Tuning a minibinder against methylenetetrahydrofolate reductase

The target was methylenetetrahydrofolate reductase from Pseudomonadota, an enzyme of folate metabolism. Its site combined a largely hydrophobic pocket lined by strands, a neighboring helix, and loops rich in arginine and aspartate.

Target sequence: MSLSRLSVELIPRSADALRDDIAAVKQLLPAADTLNIPDLMRFPLRSWDAAAQMQPLFPRIVPHVRAIDIAPDAPLPGANQPGLEEVLVVHGDPPADLAHRTYRNSTESIIRRYKKEAPHLRIYAAFDPYRRAPWHELEEIARKKEAGAEGFFTQPVFDLKLFDLCREWLSGETVFWGLSPVIGPRSRSYWETTNRVVFPKNFVPTLEANITFAQTVLKSLATDKGHVYLMPLRVKLEQYLPALQAVLS

Starting binder, 68 residues: MYRFEPLTAAEKEKAVAFLREQYGVDFSFMSRERREELLALFQRAIHALMFGEISDEEFDELIRDFFR

Here is the predicted structure of the unmutated complex.
Amino acid sequence: MSLSRLSVELIPRSADALRDDIAAVKQLLPAADTLNIPDLMRFPLRSWDAAAQMQPLFPRIVPHVRAIDIAPDAPLPGANQPGLEEVLVVHGDPPADLAHRTYRNSTESIIRRYKKEAPHLRIYAAFDPYRRAPWHELEEIARKKEAGAEGFFTQPVFDLKLFDLCREWLSGETVFWGLSPVIGPRSRSYWETTNRVVFPKNFVPTLEANITFAQTVLKSLATDKGHVYLMPLRVKLEQYLPALQAVLS
Amino acid sequence: MYRFEPLTAAEKEKAVAFLREQYGVDFSFMSRERREELLALFQRAIHALMFGEISDEEFDELIRDFFR
Repeated sequence: MSLSRLSVELIPRSADALRDDIAAVKQLLPAADTLNIPDLMRFPLRSWDAAAQMQPLFPRIVPHVRAIDIAPDAPLPGANQPGLEEVLVVHGDPPADLAHRTYRNSTESIIRRYKKEAPHLRIYAAFDPYRRAPWHELEEIARKKEAGAEGFFTQPVFDLKLFDLCREWLSGETVFWGLSPVIGPRSRSYWETTNRVVFPKNFVPTLEANITFAQTVLKSLATDKGHVYLMPLRVKLEQYLPALQAVLS
Repeated sequence: MYRFEPLTAAEKEKAVAFLREQYGVDFSFMSRERREELLALFQRAIHALMFGEISDEEFDELIRDFFR
């Protein structure tokens, strides 16, 4: 049994650092066919610029675009970029730095702009089971789909029961299910404080427990030819990725 | 997908519990202003840690230096 698509998200700290991480992923997780690149304000390398530079190195690349950054008359990021086929549109969070201009855009409005101005692009949107009540998030999913979203990337799952419930809710949709290792109390605090994650009572923030959980989810999704969105944050790739590759043969 | 938003009151309580448990921070006599300074430092430091700009040791030192 194999996945339909396996995405890995790598942080664009610099072009050279990203190339090194791509080389490591190719060696350690050859099943990965998609690269996601977040658009992080803390780094000067924008996600779509990174996508252009990395295009020859990976079969599919999905830069993230923050809806709040798009001025009404500004060109859409990536819309005229040769070889770019897929974009993930996220709302974006207001910056702490008041010098950065943001704009009143809904995610849906930017998705509609992409479908009109760059119809060759496949547009994805986010699903976040932690941010608000499930019915409210599902209404937002319906609006994103109506706007033209062709699939969804989820925040990491940490609870098999919540995962199964979300699979039921999103039945019939193309969904890249999020996975991220959370090792140690500092990483746990990040997810709890900044992303509103509520970990299950039995969660253990160790490498071994995170590997076992990821393997369980991967096996389940491979049975249905599902899609995975792997975020190997704060882990040595060689300590994590081979164990995930091992269950995908 | 990564978020950066000001912490809510509930998220601040979790950050306070984390700092108490992991660094022994005593909030009993800390002014509201000083507590908010520490939480702002925590938020900046935890993001820098998560995205590889500082090490675990550098994170520990940033928290501990607040009290020097």

The binder's N-terminal loop reached into the pocket, while its three helices met the target's helix and loops. All structures and outcomes were computed, so statements about binding describe predicted interface quality, untested by experiment. Each trial mutated the best design so far, the incumbent, and was compared with it.

1. M1F/R3Y/T8I ranked higher and became the incumbent. Binder Phe1 placed a rigid ring in methionine's pocket, against target Ala126, Phe153 and Tyr229. Binder Tyr3 removed a positive charge near target Arg196 and hydrogen-bonded to target Asp128, while position 8 stayed peripheral. Pocket filling or reduced repulsion may have helped, but neither was isolated.

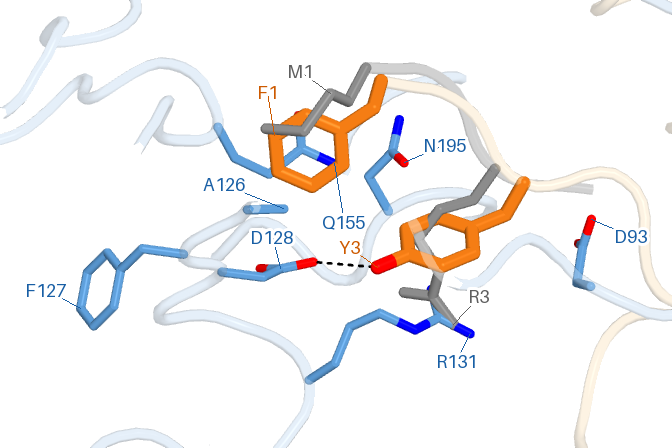
M1F and R3Y, with old side chains gray, new ones orange, and target residues including Ala126, Asp128 and Gln155 blue. Throughout, dashed lines are the polar contacts of just the one model drawn; a bond that most other predictions lack is treated as absent in the text.

2. E11Q/F42Y/E53Q was predicted to be harmless but no improvement, so the incumbent stayed. The glutamines gave up salt bridges to target Arg131, Arg196 and Arg42. The hydroxyl of binder Tyr42 added hydrogen bonds to target Ser189 and Thr193, so gains and losses may have cancelled.

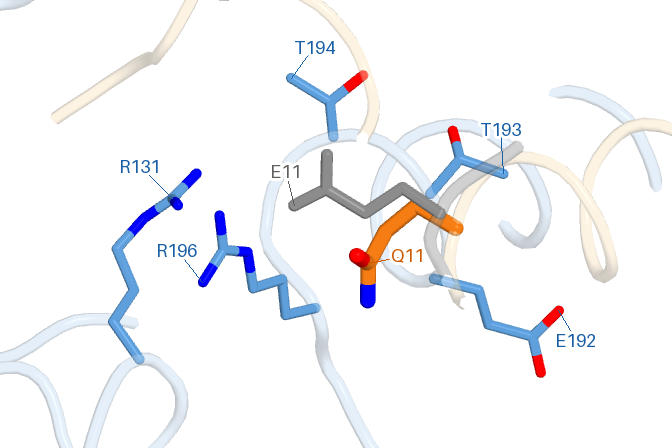
E11Q beside target Arg131, Thr193 and Arg196.

3. With F1M/F18Y/F51E, predicted binding was much weaker. The pose shifted, and binder Met1 lost the pocket packing. Binder Glu51 traded packing on target Ile11, Leu40 and Phe43 for salt bridges to target Arg13 and Arg42, while binder Tyr18 hydrogen-bonded to target Ser189. The new polar contacts apparently could not replace the lost hydrophobic burial.

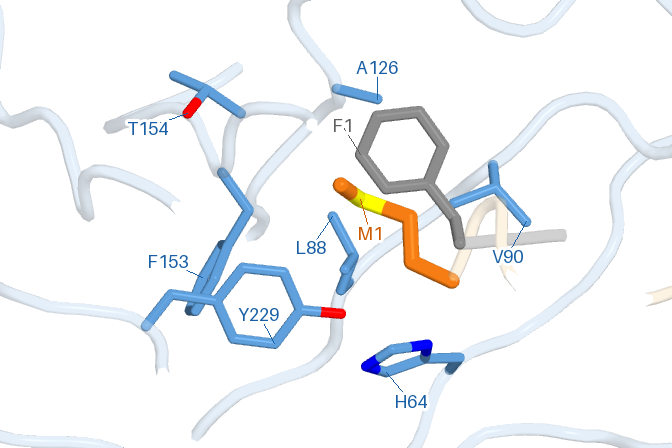
F1M among target Val90, Ala126, Phe153 and Tyr229.

4. E5H/I8Y/F18Y was disfavored by the calculation. Binder His5 lay against target Thr194 and Asn195, losing glutamate's salt bridge to target Arg131 and the backbone hydrogen bond to target Asp93. Binder Tyr8 reached target Arg196, and binder Tyr18 kept phenylalanine's partners. The rearranged N-terminal loop was a plausible cause.

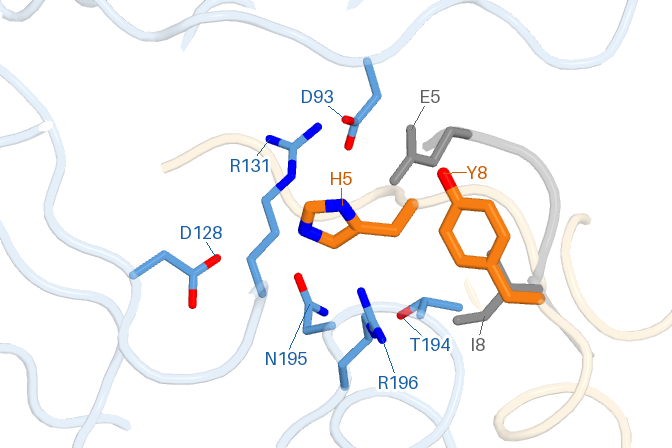
E5H and I8Y near target Asp93, Arg131 and Arg196, with the old binder laid onto the new pose.

5. F1M/Y3R/F51I lowered predicted affinity. Binder Met1 lost contact with target Phe153, and binder Ile51 lost target Ile11 and a backbone hydrogen bond to target Arg13. Binder Arg3 paired with target Asp128 but sat near the like-charged target Arg131. The aliphatic side chains probably filled their sites less fully than the rings had.

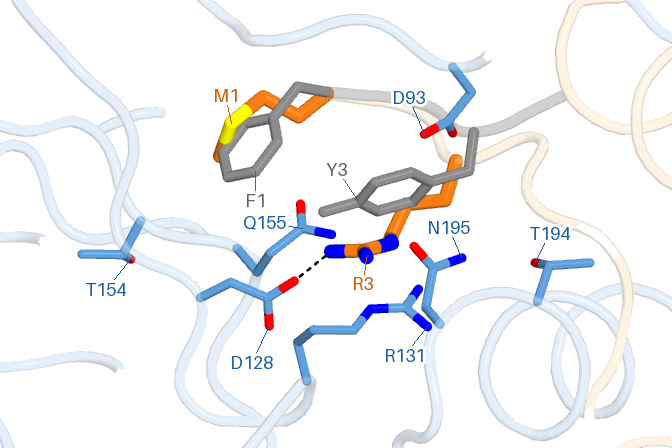
F1M and Y3R near target Asp128, Arg131 and Gln155.

6. Y2I/F51L/D60M ranked far lower. Binder Tyr2 had touched target Glu9, Pro38, Leu40 and Leu233, whereas the shorter isoleucine reached only the last. Uncharged binder Met60 lost the salt bridge to target Arg186. Binder Leu51 kept most of phenylalanine's contacts, suggesting that the other mutations cost more.

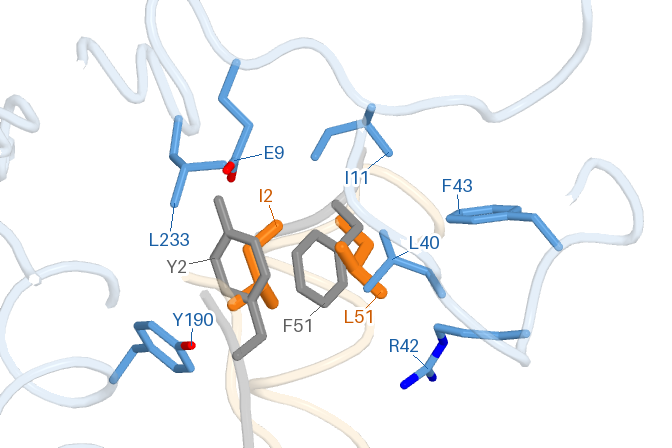
F51L and Y2I among target Glu9, Ile11, Phe43 and Leu233.

7. Y2H/Y3E/M50N was predicted to be very harmful. Binder His2 hydrogen-bonded to target Asp93 instead of Glu9 and lost most of tyrosine's packing. Binder Glu3 moved toward target Val90 and His91, and binder Asn50 no longer reached target Ser187 or Leu233. Smaller, more polar residues likely left nonpolar surface uncovered.

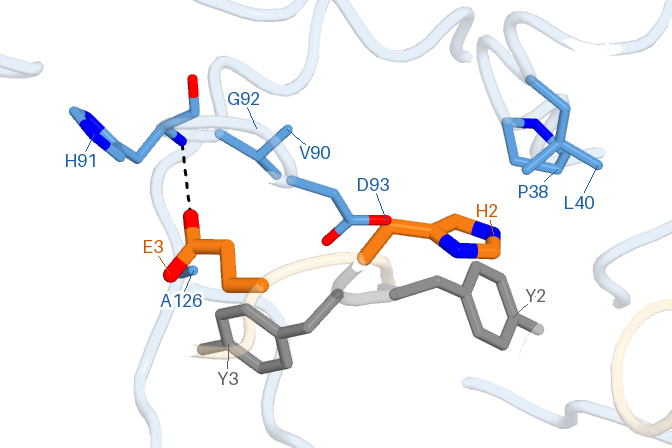
Y3E and Y2H near target Leu40, Val90, His91 and Asp93.

8. L49F/M50Q/E53H was strongly disfavored by the calculation. Binder Phe49 kept leucine's partners. Binder Gln50 hydrogen-bonded to target Ser187 but left target Leu233 and Arg234, and binder His53 lost the salt bridge to target Arg42. Both amides tried at position 50 lost target Leu233, hinting that methionine's nonpolar reach mattered.

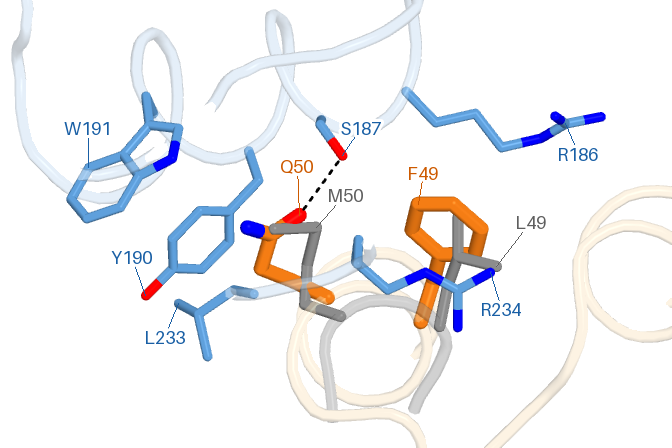
M50Q and L49F beside target Arg186, Ser187, Tyr190 and Arg234.

9. For K14S/F18Q/D60Q, predicted affinity was much lower. Binder Ser14 scarcely reached target Glu192, where lysine had rested. Binder Gln18 hydrogen-bonded to target Ser189 but gave up the ring's packing on target Pro185 and Arg186, and binder Gln60 lost the salt bridge to that arginine. Together these probably loosened the hold on the target helix.

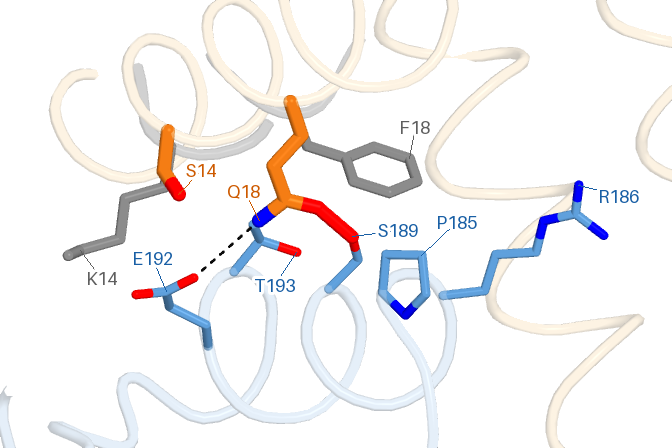
F18Q and K14S along target Pro185, Arg186, Ser189 and Glu192.

10. Y2F/A15L/F18L made predicted binding much weaker. Binder Phe2 retained its packing but lacked the hydroxyl that had bonded to target Glu9. Binder Leu15 gained contact with target Thr193, while binder Leu18 only grazed target Pro185 and Ser189. The missing hydroxyl and the missing ring could not be weighed separately.

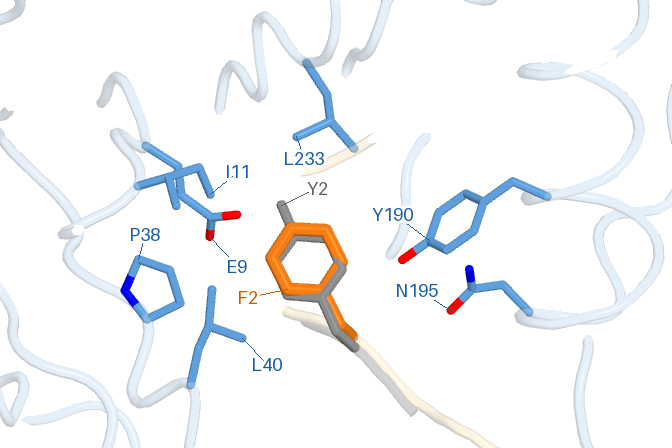
Y2F among target Glu9, Ile11, Pro38 and Leu233.

11. Y3N/H47G/F51E ranked lower. Binder Asn3 lost nearly all of tyrosine's contacts. Binder Glu51 formed a salt bridge with target Arg42 but again lost target Ile11. Binder His47 had made little contact, though glycine may have made its helix less stable.

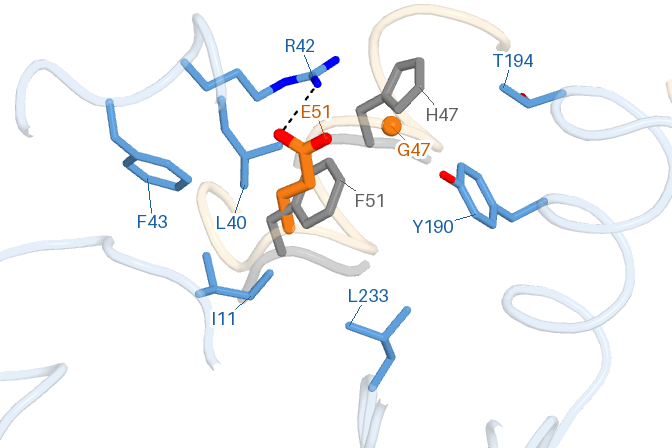
F51E and H47G near target Ile11, Arg42, Phe43 and Tyr190.

12. F4Y/A15T/E53D was predicted to be harmful. Binder Tyr4 lost contact with target Leu40, and binder Thr15 stayed marginal. The shorter binder Asp53 kept the salt bridge to target Arg42 but no longer lay against target Phe43. These modest losses explained the result only partly.

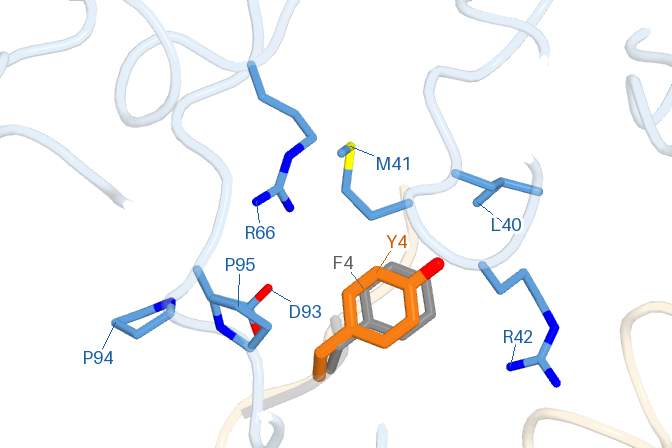
F4Y near target Leu40, Arg42 and Asp93.

13. With E5G/Q22E/F42Y, predicted binding was stronger, giving a new incumbent. Binder Gly5 kept the backbone hydrogen bond to target Asp93 and removed a negative charge beside it, at the price of a salt bridge to target Arg131. Binder Glu22 still touched target Pro185, and binder Tyr42 again hydrogen-bonded to target Ser189 and Thr193. Less repulsion and the added bonds may both have contributed, although the set containing F42Y in trial 2 had brought no gain.

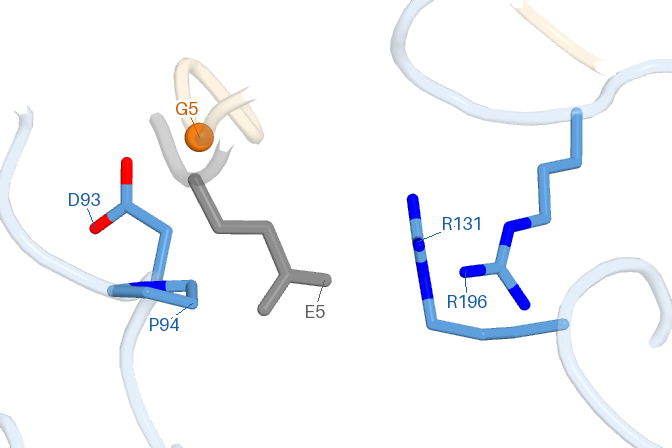
E5G beside target Asp93, Pro94 and Arg131.

14. Y3R/F4D/E11D was favored by the calculation and carried forward. Binder Arg3 formed salt bridges, unavailable to tyrosine, with target Asp93 and Asp128. Binder Asp4 exchanged packing on target Leu40 and Tyr190 for a salt bridge to target Arg42, and binder Asp11 preserved the one to target Arg196. Charge pairing seemingly outweighed nearby like charges. Y3R had also appeared in the disfavored trial 5, so the accompanying residues likely mattered.

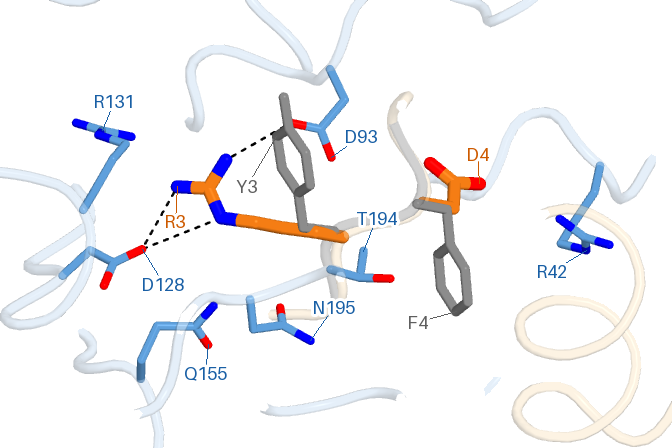
Y3R and F4D among target Arg42, Asp93, Asp128 and Arg131.

15. P6A/F18N/G52E gave lower predicted affinity. Binder Ala6 gained a backbone hydrogen bond with target Pro94, and binder Glu52 a salt bridge with target Arg13. Binder Asn18 replaced the ring's packing with hydrogen bonds to target Ser189 and Glu192, again suggesting that polar contacts were a poor substitute there.

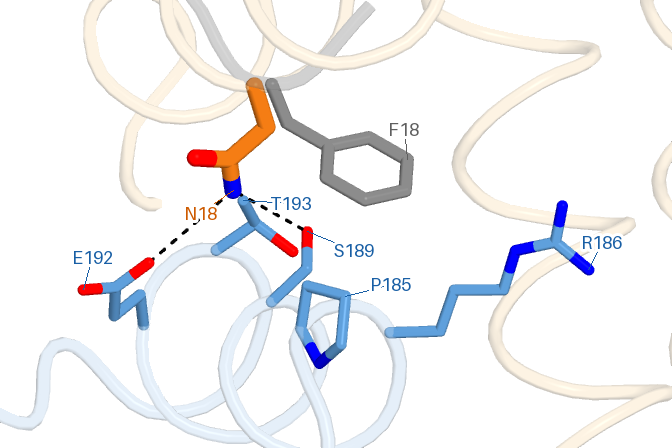
F18N along target Pro185, Arg186, Ser189 and Glu192.

16. F1L/E22I/D60W ranked lower. Binder Leu1 lost contact with target Thr154 and a backbone hydrogen bond to target Tyr229. Binder Ile22 stayed on target Pro185, while binder Trp60 gave up the salt bridge to target Arg186 and found no lasting partner. Both the emptier pocket and the lost charge were plausible costs.

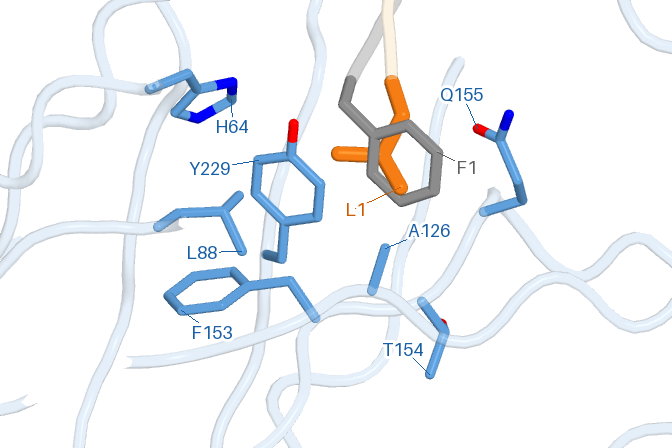
F1L among target Ala126, Thr154, Gln155 and Tyr229.

The best design came from trial 14 and ranked far higher than the start, with a confidently predicted interface. It carried M1F/F4D/E5G/T8I/E11D/Q22E/F42Y, with position 3 back at arginine.

Final sequence: FYRDGPLIAADKEKAVAFLREEYGVDFSFMSRERREELLALYQRAIHALMFGEISDEEFDELIRDFFR

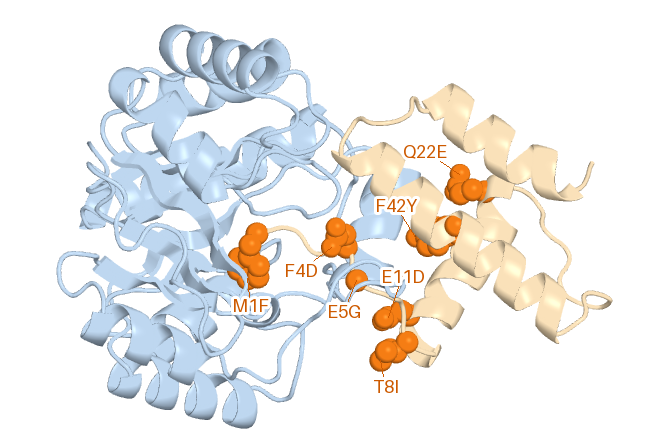
The final complex, with the target pale blue, the binder pale orange, and side chains that differ from the start as orange spheres.

Because mutations always came in groups, the preferences of single positions remained inferences. The predictions favored large, mostly aromatic binder anchors: Phe1 in the strand-lined pocket, Tyr2 beside it, Phe18 on the target helix, Met50 against target Tyr190 and Leu233, and binder Phe51 against target Ile11, Leu40 and Phe43.

Around these anchors, they favored matched charges: binder Arg3 for target Asp93 and Asp128, and acidic binder residues at 4 and 53 for target Arg42, at 11 for target Arg196, and at 56 and 60 for target Arg186. The best design also had glycine at binder position 5, beside target Asp93, and a hydrogen-bonding tyrosine at binder position 42. The predictions disfavored sets that shrank the anchors, made them more polar or removed binder Asp60, even when new hydrogen bonds or salt bridges appeared in exchange.